# Substitutions in a minibinder against a DUF5615 domain-containing protein

The starting design is an 80-residue minibinder that lays its first strand alongside an exposed strand of the target, a DUF5615 domain-containing protein from Actinomycetes. All structures and binding changes described here are computer predictions, not measurements.

Target sequence: MKLLLDQNLSPTICVHLTEAGIESVHVRQIGLRDAPDEAILDHARREGLVVVSQDSDFTNLLAYQAASKPSLILLRIPDAVTAAEVAAVLIGNLSAMATLLEDGAIASLTQDRIRVRRLPLR

Starting design: QEIYDILLAKNGKPPVILRYPEDAEEKGLKDIPVTVEVGGQEVTFTPKSMKKYEKIYNALLENVDEIPNIKDAEEIIEKV

Structure prediction before any mutation:
Amino acid sequence: MKLLLDQNLSPTICVHLTEAGIESVHVRQIGLRDAPDEAILDHARREGLVVVSQDSDFTNLLAYQAASKPSLILLRIPDAVTAAEVAAVLIGNLSAMATLLEDGAIASLTQDRIRVRRLPLR
Amino acid sequence: QEIYDILLAKNGKPPVILRYPEDAEEKGLKDIPVTVEVGGQEVTFTPKSMKKYEKIYNALLENVDEIPNIKDAEEIIEKV
Repeated sequence: MKLLLDQNLSPTICVHLTEAGIESVHVRQIGLRDAPDEAILDHARREGLVVVSQDSDFTNLLAYQAASKPSLILLRIPDAVTAAEVAAVLIGNLSAMATLLEDGAIASLTQDRIRVRRLPLR
Repeated sequence: QEIYDILLAKNGKPPVILRYPEDAEEKGLKDIPVTVEVGGQEVTFTPKSMKKYEKIYNALLENVDEIPNIKDAEEIIEKV
């Protein structure tokens, strides 16, 4: 499983993820820095990537498209501010949702739980 | 399709996972089986109301760091 981090997340998160053995890429590293959300989803779908974002607009696009992929990790943890804190949340929780994410899902991470909904959204 | 609520534990304890049909919220989780999973083992409970579901959910969440296996989760569910 490989993560694609949205423009609003720090590329430094990828450094921390690599140190923990988690593959990731940031949109700026693959020429999608200024791409519309639809293009980011199209790329992730083609390449089998899981999108990581704080932006719920990806959820709306996946619903509109009736899409089964890509999976989305939606970060809803306002207390995780630094790149290291965001990376720690991902590192600490990825195994709990990995199988669901491989099958096509949206995982919303909050302070005390992960809520997962399978794709496509109904 | 199912909704999964994964209650995160600390100190190496397994997560407590609740899952139920996506449309169960429309029915107020009344008389709909909810599956609880801990460490690959499962039990099912069927709440009589949303209030009962919420009490069980909150009891599991409050104790999530102290639930090493499905038997301890069952005990919490039965006490509520």

Binder Tyr4 and Ile6 form backbone hydrogen bonds with target Val116 and Ile114. Together with binder Leu8, their side chains cover a largely nonpolar patch between that strand and a target helix bearing Asn93, Ala96 and Leu100. On the strand's other face, binder Asp5, Glu22 and Glu25 form salt bridges with target Arg115 or Arg117. Leu61, on the binder's second helix, rests against target Asp112.

Each round is compared with the reference, the best design up to that point. Below, residues numbered above 80 always belong to the target, and the rest to the binder.

## Round 1: Leu8→Ile

Leu8→Ile outperforms the starting design in silico and becomes the reference. In the loop after the first strand, leucine contacts target Asn93, Arg113 and Ile114, whereas isoleucine keeps only Ile114. Broader contact cannot explain the gain, though the β-branched side chain may favor an extended backbone here.

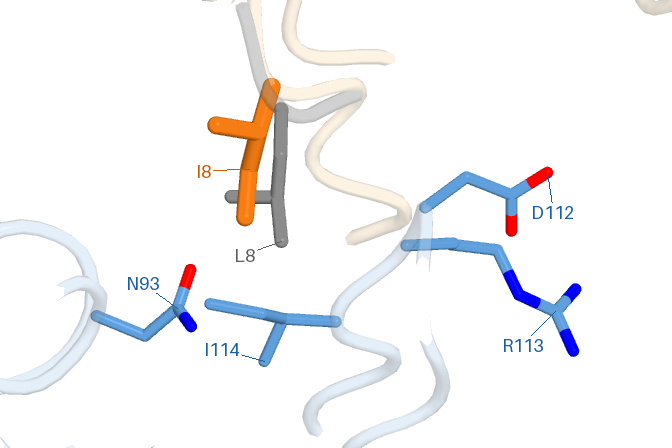
Leu8→Ile beside Asn93, Asp112, Arg113 and Ile114, with the old side chain gray, the new one orange and target residues blue. Here and below, any dashes link polar atoms that lie close in one sampled model; the description keeps to bonds found in a majority of the models.

## Round 2: Ile8→Phe + Glu66→Lys

This pair is predicted to bind more weakly than the reference. Phe8 retains target Ile114 and also reaches Asn93, while loop position 66 makes no lasting target contact with either charge. The ring may fit less well, but its effect cannot be separated from the charge reversal.

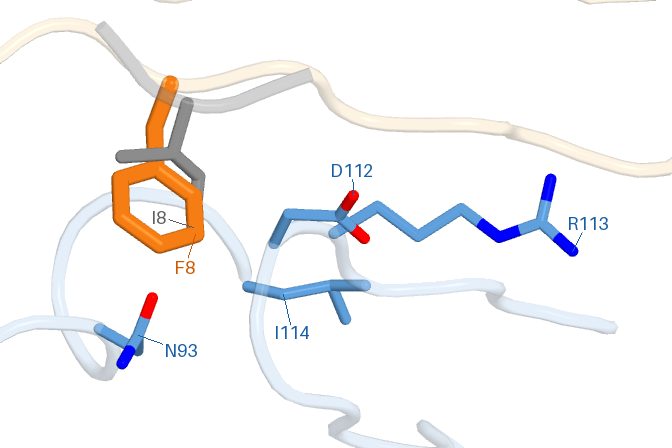
Ile8→Phe with target Asn93, Asp112, Arg113 and Ile114.

## Round 3: Gln1→Ala + Glu25→Lys

The variant underperforms in silico. Glu25, on the first helix, forms salt bridges with target Arg115 and Arg117, and lysine instead puts a positive charge near Arg115. Repulsion is a plausible cause, although Ala1 also gives up the terminal glutamine's contact with Arg118, and Tyr4 trades its hydrogen bond to Arg118 for packing.

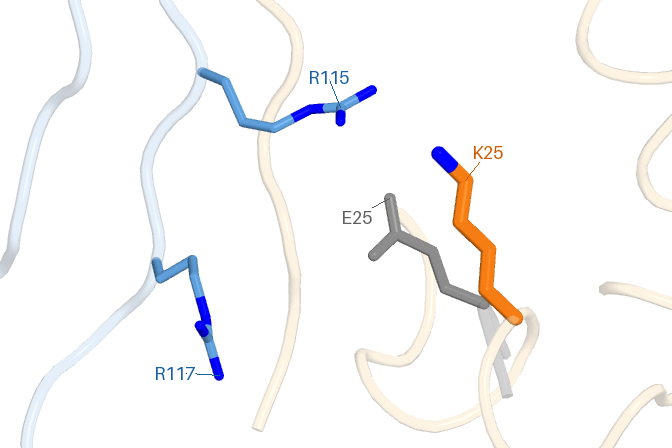
Glu25→Lys with target Arg115 and Arg117.

## Round 4: Glu2→Gln + Ile3→Val

Predicted binding weakens with these first-strand substitutions. Position 2 only grazes the target before and after. Ile3 lies against target Arg115 and Arg117, but the shorter valine reaches only Arg115, and binder Tyr20 loses its hydrogen bond to that arginine. Reduced packing or the removal of an acid near the arginines could be responsible.

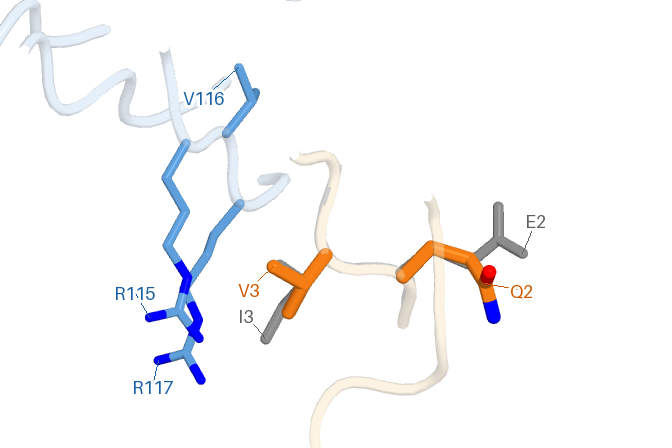
Glu2→Gln and Ile3→Val with target Arg115, Val116 and Arg117.

## Round 5: Glu2→Tyr

Glu2→Tyr underperforms the reference in silico. Like glutamate, tyrosine merely brushes target Val116, Arg117 and Arg118, so the ring adds no real packing. The hydrogen bond from Tyr4 to Arg118 disappears, which may contribute.

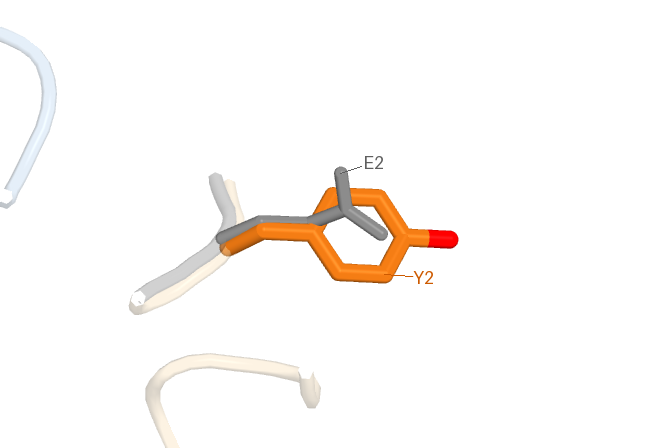
Glu2→Tyr, with no target residue close enough to be drawn.

## Round 6: Ile6→Phe

With Ile6→Phe, the design is predicted to bind more weakly. The backbone bond to target Ile114 persists, and side-chain packing spreads from Ala96 to Leu100, Ile114 and Val116. However, Tyr4 loses its hydrogen bond to Arg118 and Asp5 its salt bridge with Arg113. The larger ring may fill the patch at the expense of its neighbors' alignment.

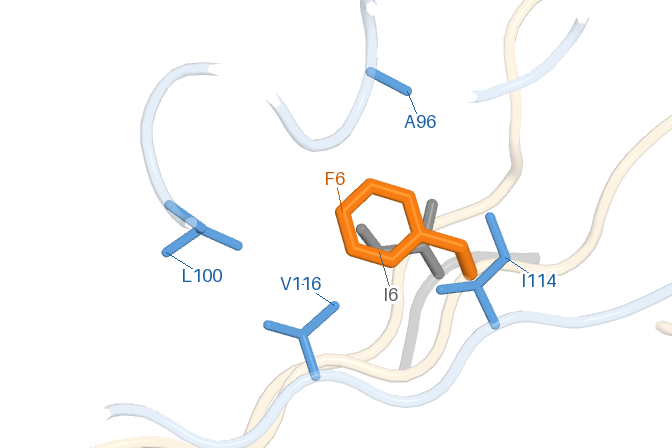
Ile6→Phe with target Ala96, Leu100, Ile114 and Val116.

## Round 7: Ile3→Tyr + Tyr4→Phe

This variant is predicted to bind far more weakly, and its position on the target becomes uncertain. In the reference, Ile3 lies against target Arg115 and Arg117, while Tyr4 covers Leu100 and hydrogen-bonds to Arg118. Added bulk at position 3 or the missing hydroxyl at position 4 could each disturb the strand.

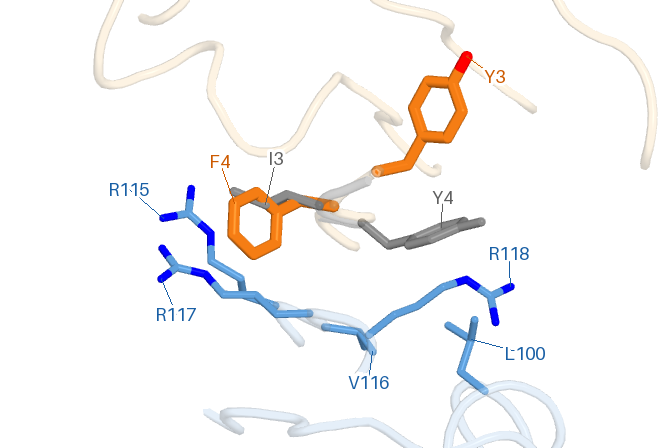
Ile3→Tyr and Tyr4→Phe laid onto the reference pose, with target Leu100 and Arg115 through Arg118.

## Round 8: Glu54→Tyr

Glu54→Tyr underperforms in silico. This glutamate, on the second helix, has no persistent target contact, and tyrosine only skims Arg115, although binder Tyr57 gains a hydrogen bond to Arg113. The contacts do not explain the decline; losing negative charge near the arginines might.

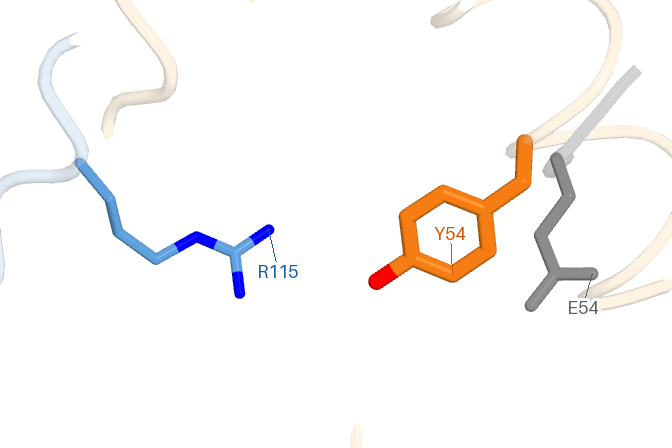
Glu54→Tyr with target Arg115.

## Round 9: Leu7→Glu

Predicted binding is far weaker with Leu7→Glu, and no reliable placement emerges. Leu7, at the end of the first strand, only lightly touches target Asp112 and Arg113. A carboxylate here may be repelled by Asp112 or destabilize the binder locally.

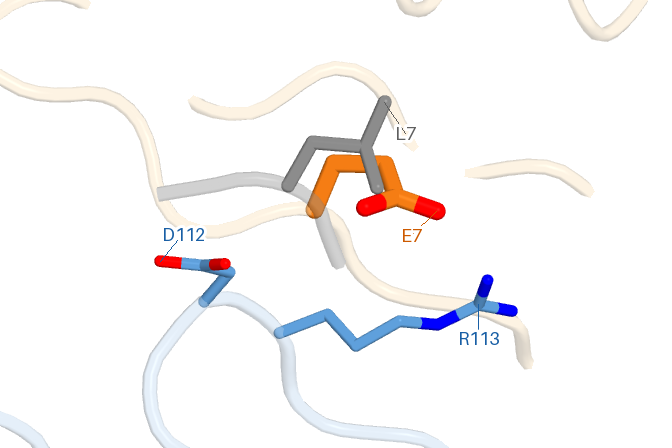
Leu7→Glu with target Asp112 and Arg113.

## Round 10: Glu2→Tyr + Ala9→Met

Together these substitutions outperform the reference in silico, and both are carried forward. Tyr2 remains peripheral, and loop position 9 has no sustained target contact as alanine or methionine. Nearby, Ile6 gains packing with target Met97, and Ile8 packs against Asp112 and forms a backbone hydrogen bond to it. Because Tyr2 alone underperformed on the same reference, the gain seems to depend on Met9, perhaps through a repositioned loop.

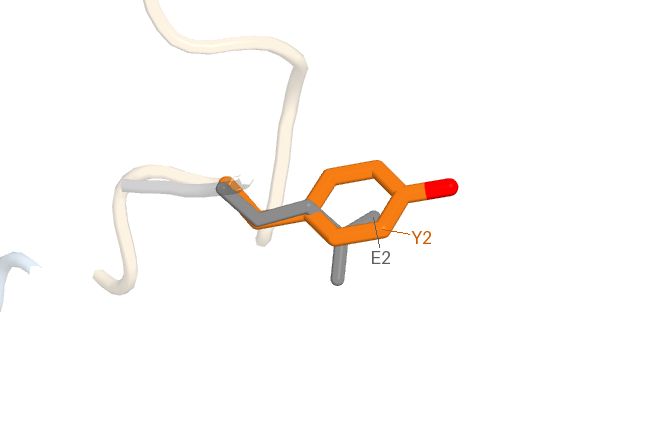
Glu2→Tyr, with no target residue near enough to show.

## Round 11: Glu54→Tyr

On the updated reference, Glu54→Tyr underperforms by a wide margin in silico. Again a glutamate without lasting contacts gives way to a ring that just brushes target Arg115. Ile6 loses its packing with Met97, but these small changes hardly account for so large a drop.

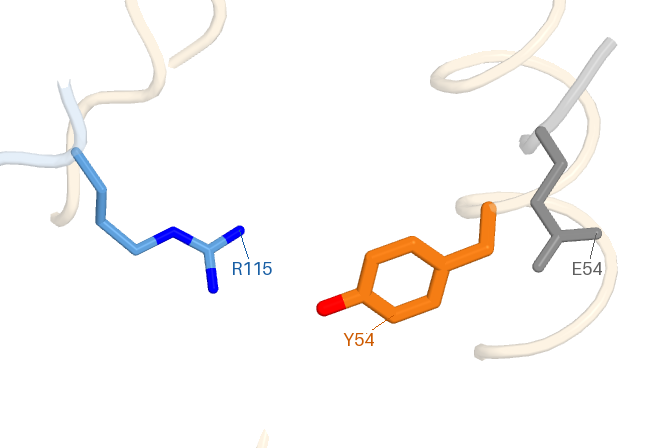
Glu54→Tyr beside target Arg115.

## Round 12: Gln1→Leu + Ile6→Glu

The pair is predicted to bind much more weakly, with no dependable pose. Gln1 only grazes target Arg118, whereas Ile6 sits against Ala96, Met97 and Ile114. Placing a charge in that nonpolar patch is the likelier cause, though neither substitution is tested alone.

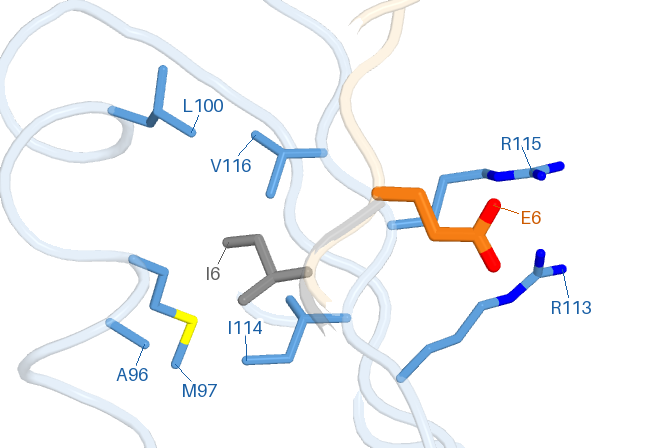
Ile6→Glu laid onto the reference pose, with target Ala96, Met97, Leu100 and Arg113 through Val116.

## Round 13: Ile8→Gln + Pro15→Asp

These loop substitutions strongly underperform in silico. Ile8 contacts target Asp112, Arg113 and Ile114, but glutamine shifts to the target helix, touching Ala96 and hydrogen-bonding to the Gly92 backbone. The backbone bond to Asp112 is lost, as is Ile6's contact with Met97. Position 15 stays marginal to Ala96, although replacing its proline may also loosen the loop.

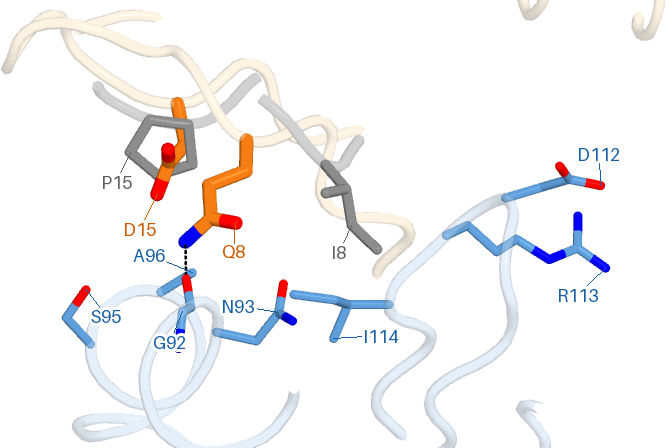
Ile8→Gln and Pro15→Asp with target Gly92, Asn93, Ala96 and Asp112 through Ile114.

## Round 14: Ile6→Leu + Leu7→Ala

Much weaker binding is predicted for this combination. Leu6 keeps target Ala96 and Ile114 but misses Met97, and Ala7 loses leucine's faint contact with Asp112. Ile3 no longer packs against Arg115, and Ile8 loses its backbone bond to Asp112. Either substitution could have changed how the strand sits.

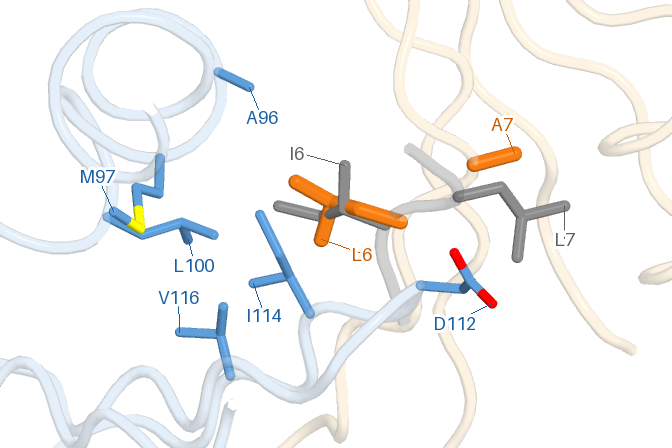
Ile6→Leu and Leu7→Ala with target Ala96, Met97, Leu100, Asp112, Ile114 and Val116.

## Round 15: Asn58→Arg

Asn58→Arg is predicted to bind more tightly and becomes the reference. Neither side chain holds a consistent target contact at this stage, but neighbors on the second helix engage: Glu54 forms a salt bridge with target Arg113, and Tyr57 hydrogen-bonds to the Asp112 backbone. This apparently outweighs the loss of the Ile8–Asp112 backbone bond and the Glu25–Arg115 salt bridge. Attraction to Asp112 may draw the helix closer.

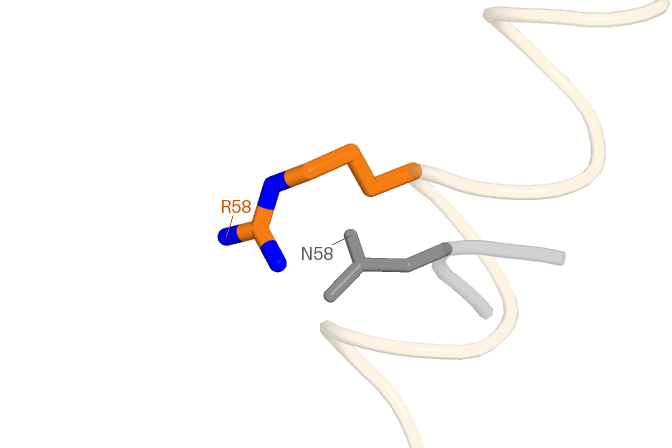
Asn58→Arg, with no target residue within drawing range.

## Round 16: Glu54→Tyr

In the Arg58 background, Glu54→Tyr greatly underperforms in silico. Glu54 now forms salt bridges with target Arg113 and Arg115, and tyrosine offers no stable contact in their place. Tyr57 also loses Asp112 and Arg113, although Glu25 regains Arg115. The same substitution fares poorly on every reference tried, suggesting that the negative charge helps even without a direct salt bridge.

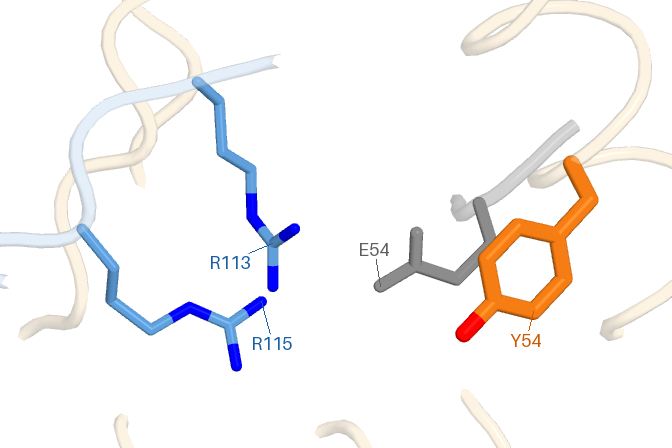
Glu54→Tyr with target Arg113 and Arg115.

## Round 17: Leu7→Pro

Leu7→Pro outperforms the reference in silico and is retained. Leucine has no regular target contact here, and proline only skims Asn93 and Asp112. However, Ile8 recovers its backbone bond to Asp112, Met9 gains a backbone hydrogen bond to Asn93, and Asp5 packs against Arg115 as Ile3 leaves it. Proline may hold the strand's end in a suitable shape, a restraint that glutamate and alanine cannot supply.

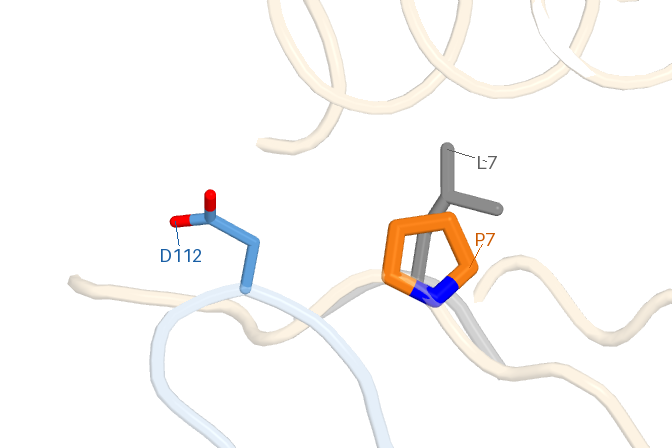
Leu7→Pro with target Asp112.

## Round 18: Tyr57→Glu

Tyr57→Glu is predicted to bind far more weakly. From the second helix, tyrosine packs against target Arg113 and hydrogen-bonds to the Asp112 backbone. Glutamate instead forms a salt bridge with Arg113, while Glu54 loses its own. Leu61's packing against Asp112 also disappears, along with the salt bridge Arg58 makes to it in the current reference. The ring appears to seat this helix in a way that another charge cannot.

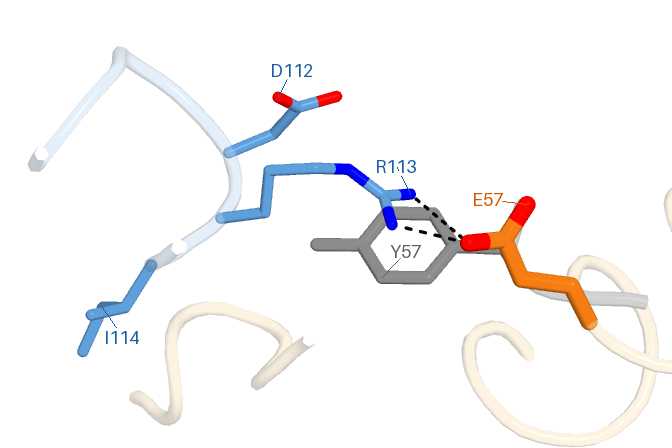
Tyr57→Glu with target Asp112, Arg113 and Ile114.

## Final design

The best design, from round 17, carries Glu2→Tyr + Leu7→Pro + Leu8→Ile + Ala9→Met + Asn58→Arg. It far outperforms the starting design in silico, and its interface is predicted with confidence.

Final sequence: QYIYDIPIMKNGKPPVILRYPEDAEEKGLKDIPVTVEVGGQEVTFTPKSMKKYEKIYRALLENVDEIPNIKDAEEIIEKV

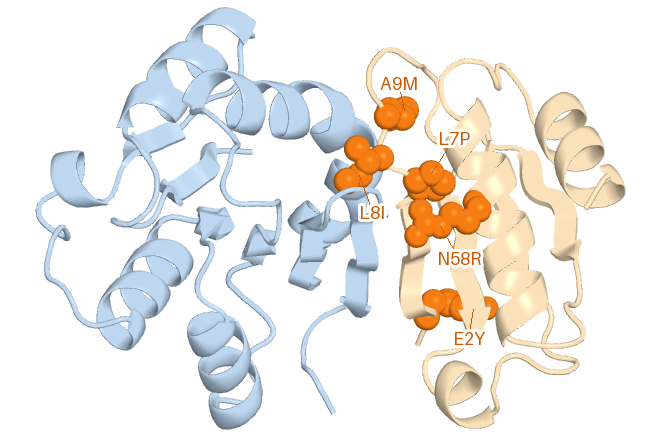
The final complex, with the target pale blue, the binder pale orange and side chains that differ from the start as orange spheres.

## What the target wants from a binder

The predictions favor a strand whose backbone pairs with target Val116, Ile114 and Asp112 through binder positions 4, 6 and 8. Tyr4 covers Leu100 and Val116, while isoleucines at 6 and 8 suit the nonpolar surface around Ala96 and Ile114. Pro7 and Met9 appear to help indirectly, by shaping the adjoining loop.

The target's Arg113, Arg115 and Arg117 are best met by acids at binder positions 5, 22, 25 and 54, with Ile3 packing alongside. Around target Asp112, the models favor Tyr57, Arg58 and Leu61 on the second helix.

They disfavor phenylalanine at 6, glutamate at 7 or 57, and tyrosine at 54. Less certainly, since these come from paired substitutions, they argue against lysine at 25, polar residues at 6 or 8, and a ring at 8. Extra contacts at one position are not enough if they cost the strand or the second helix its other interactions.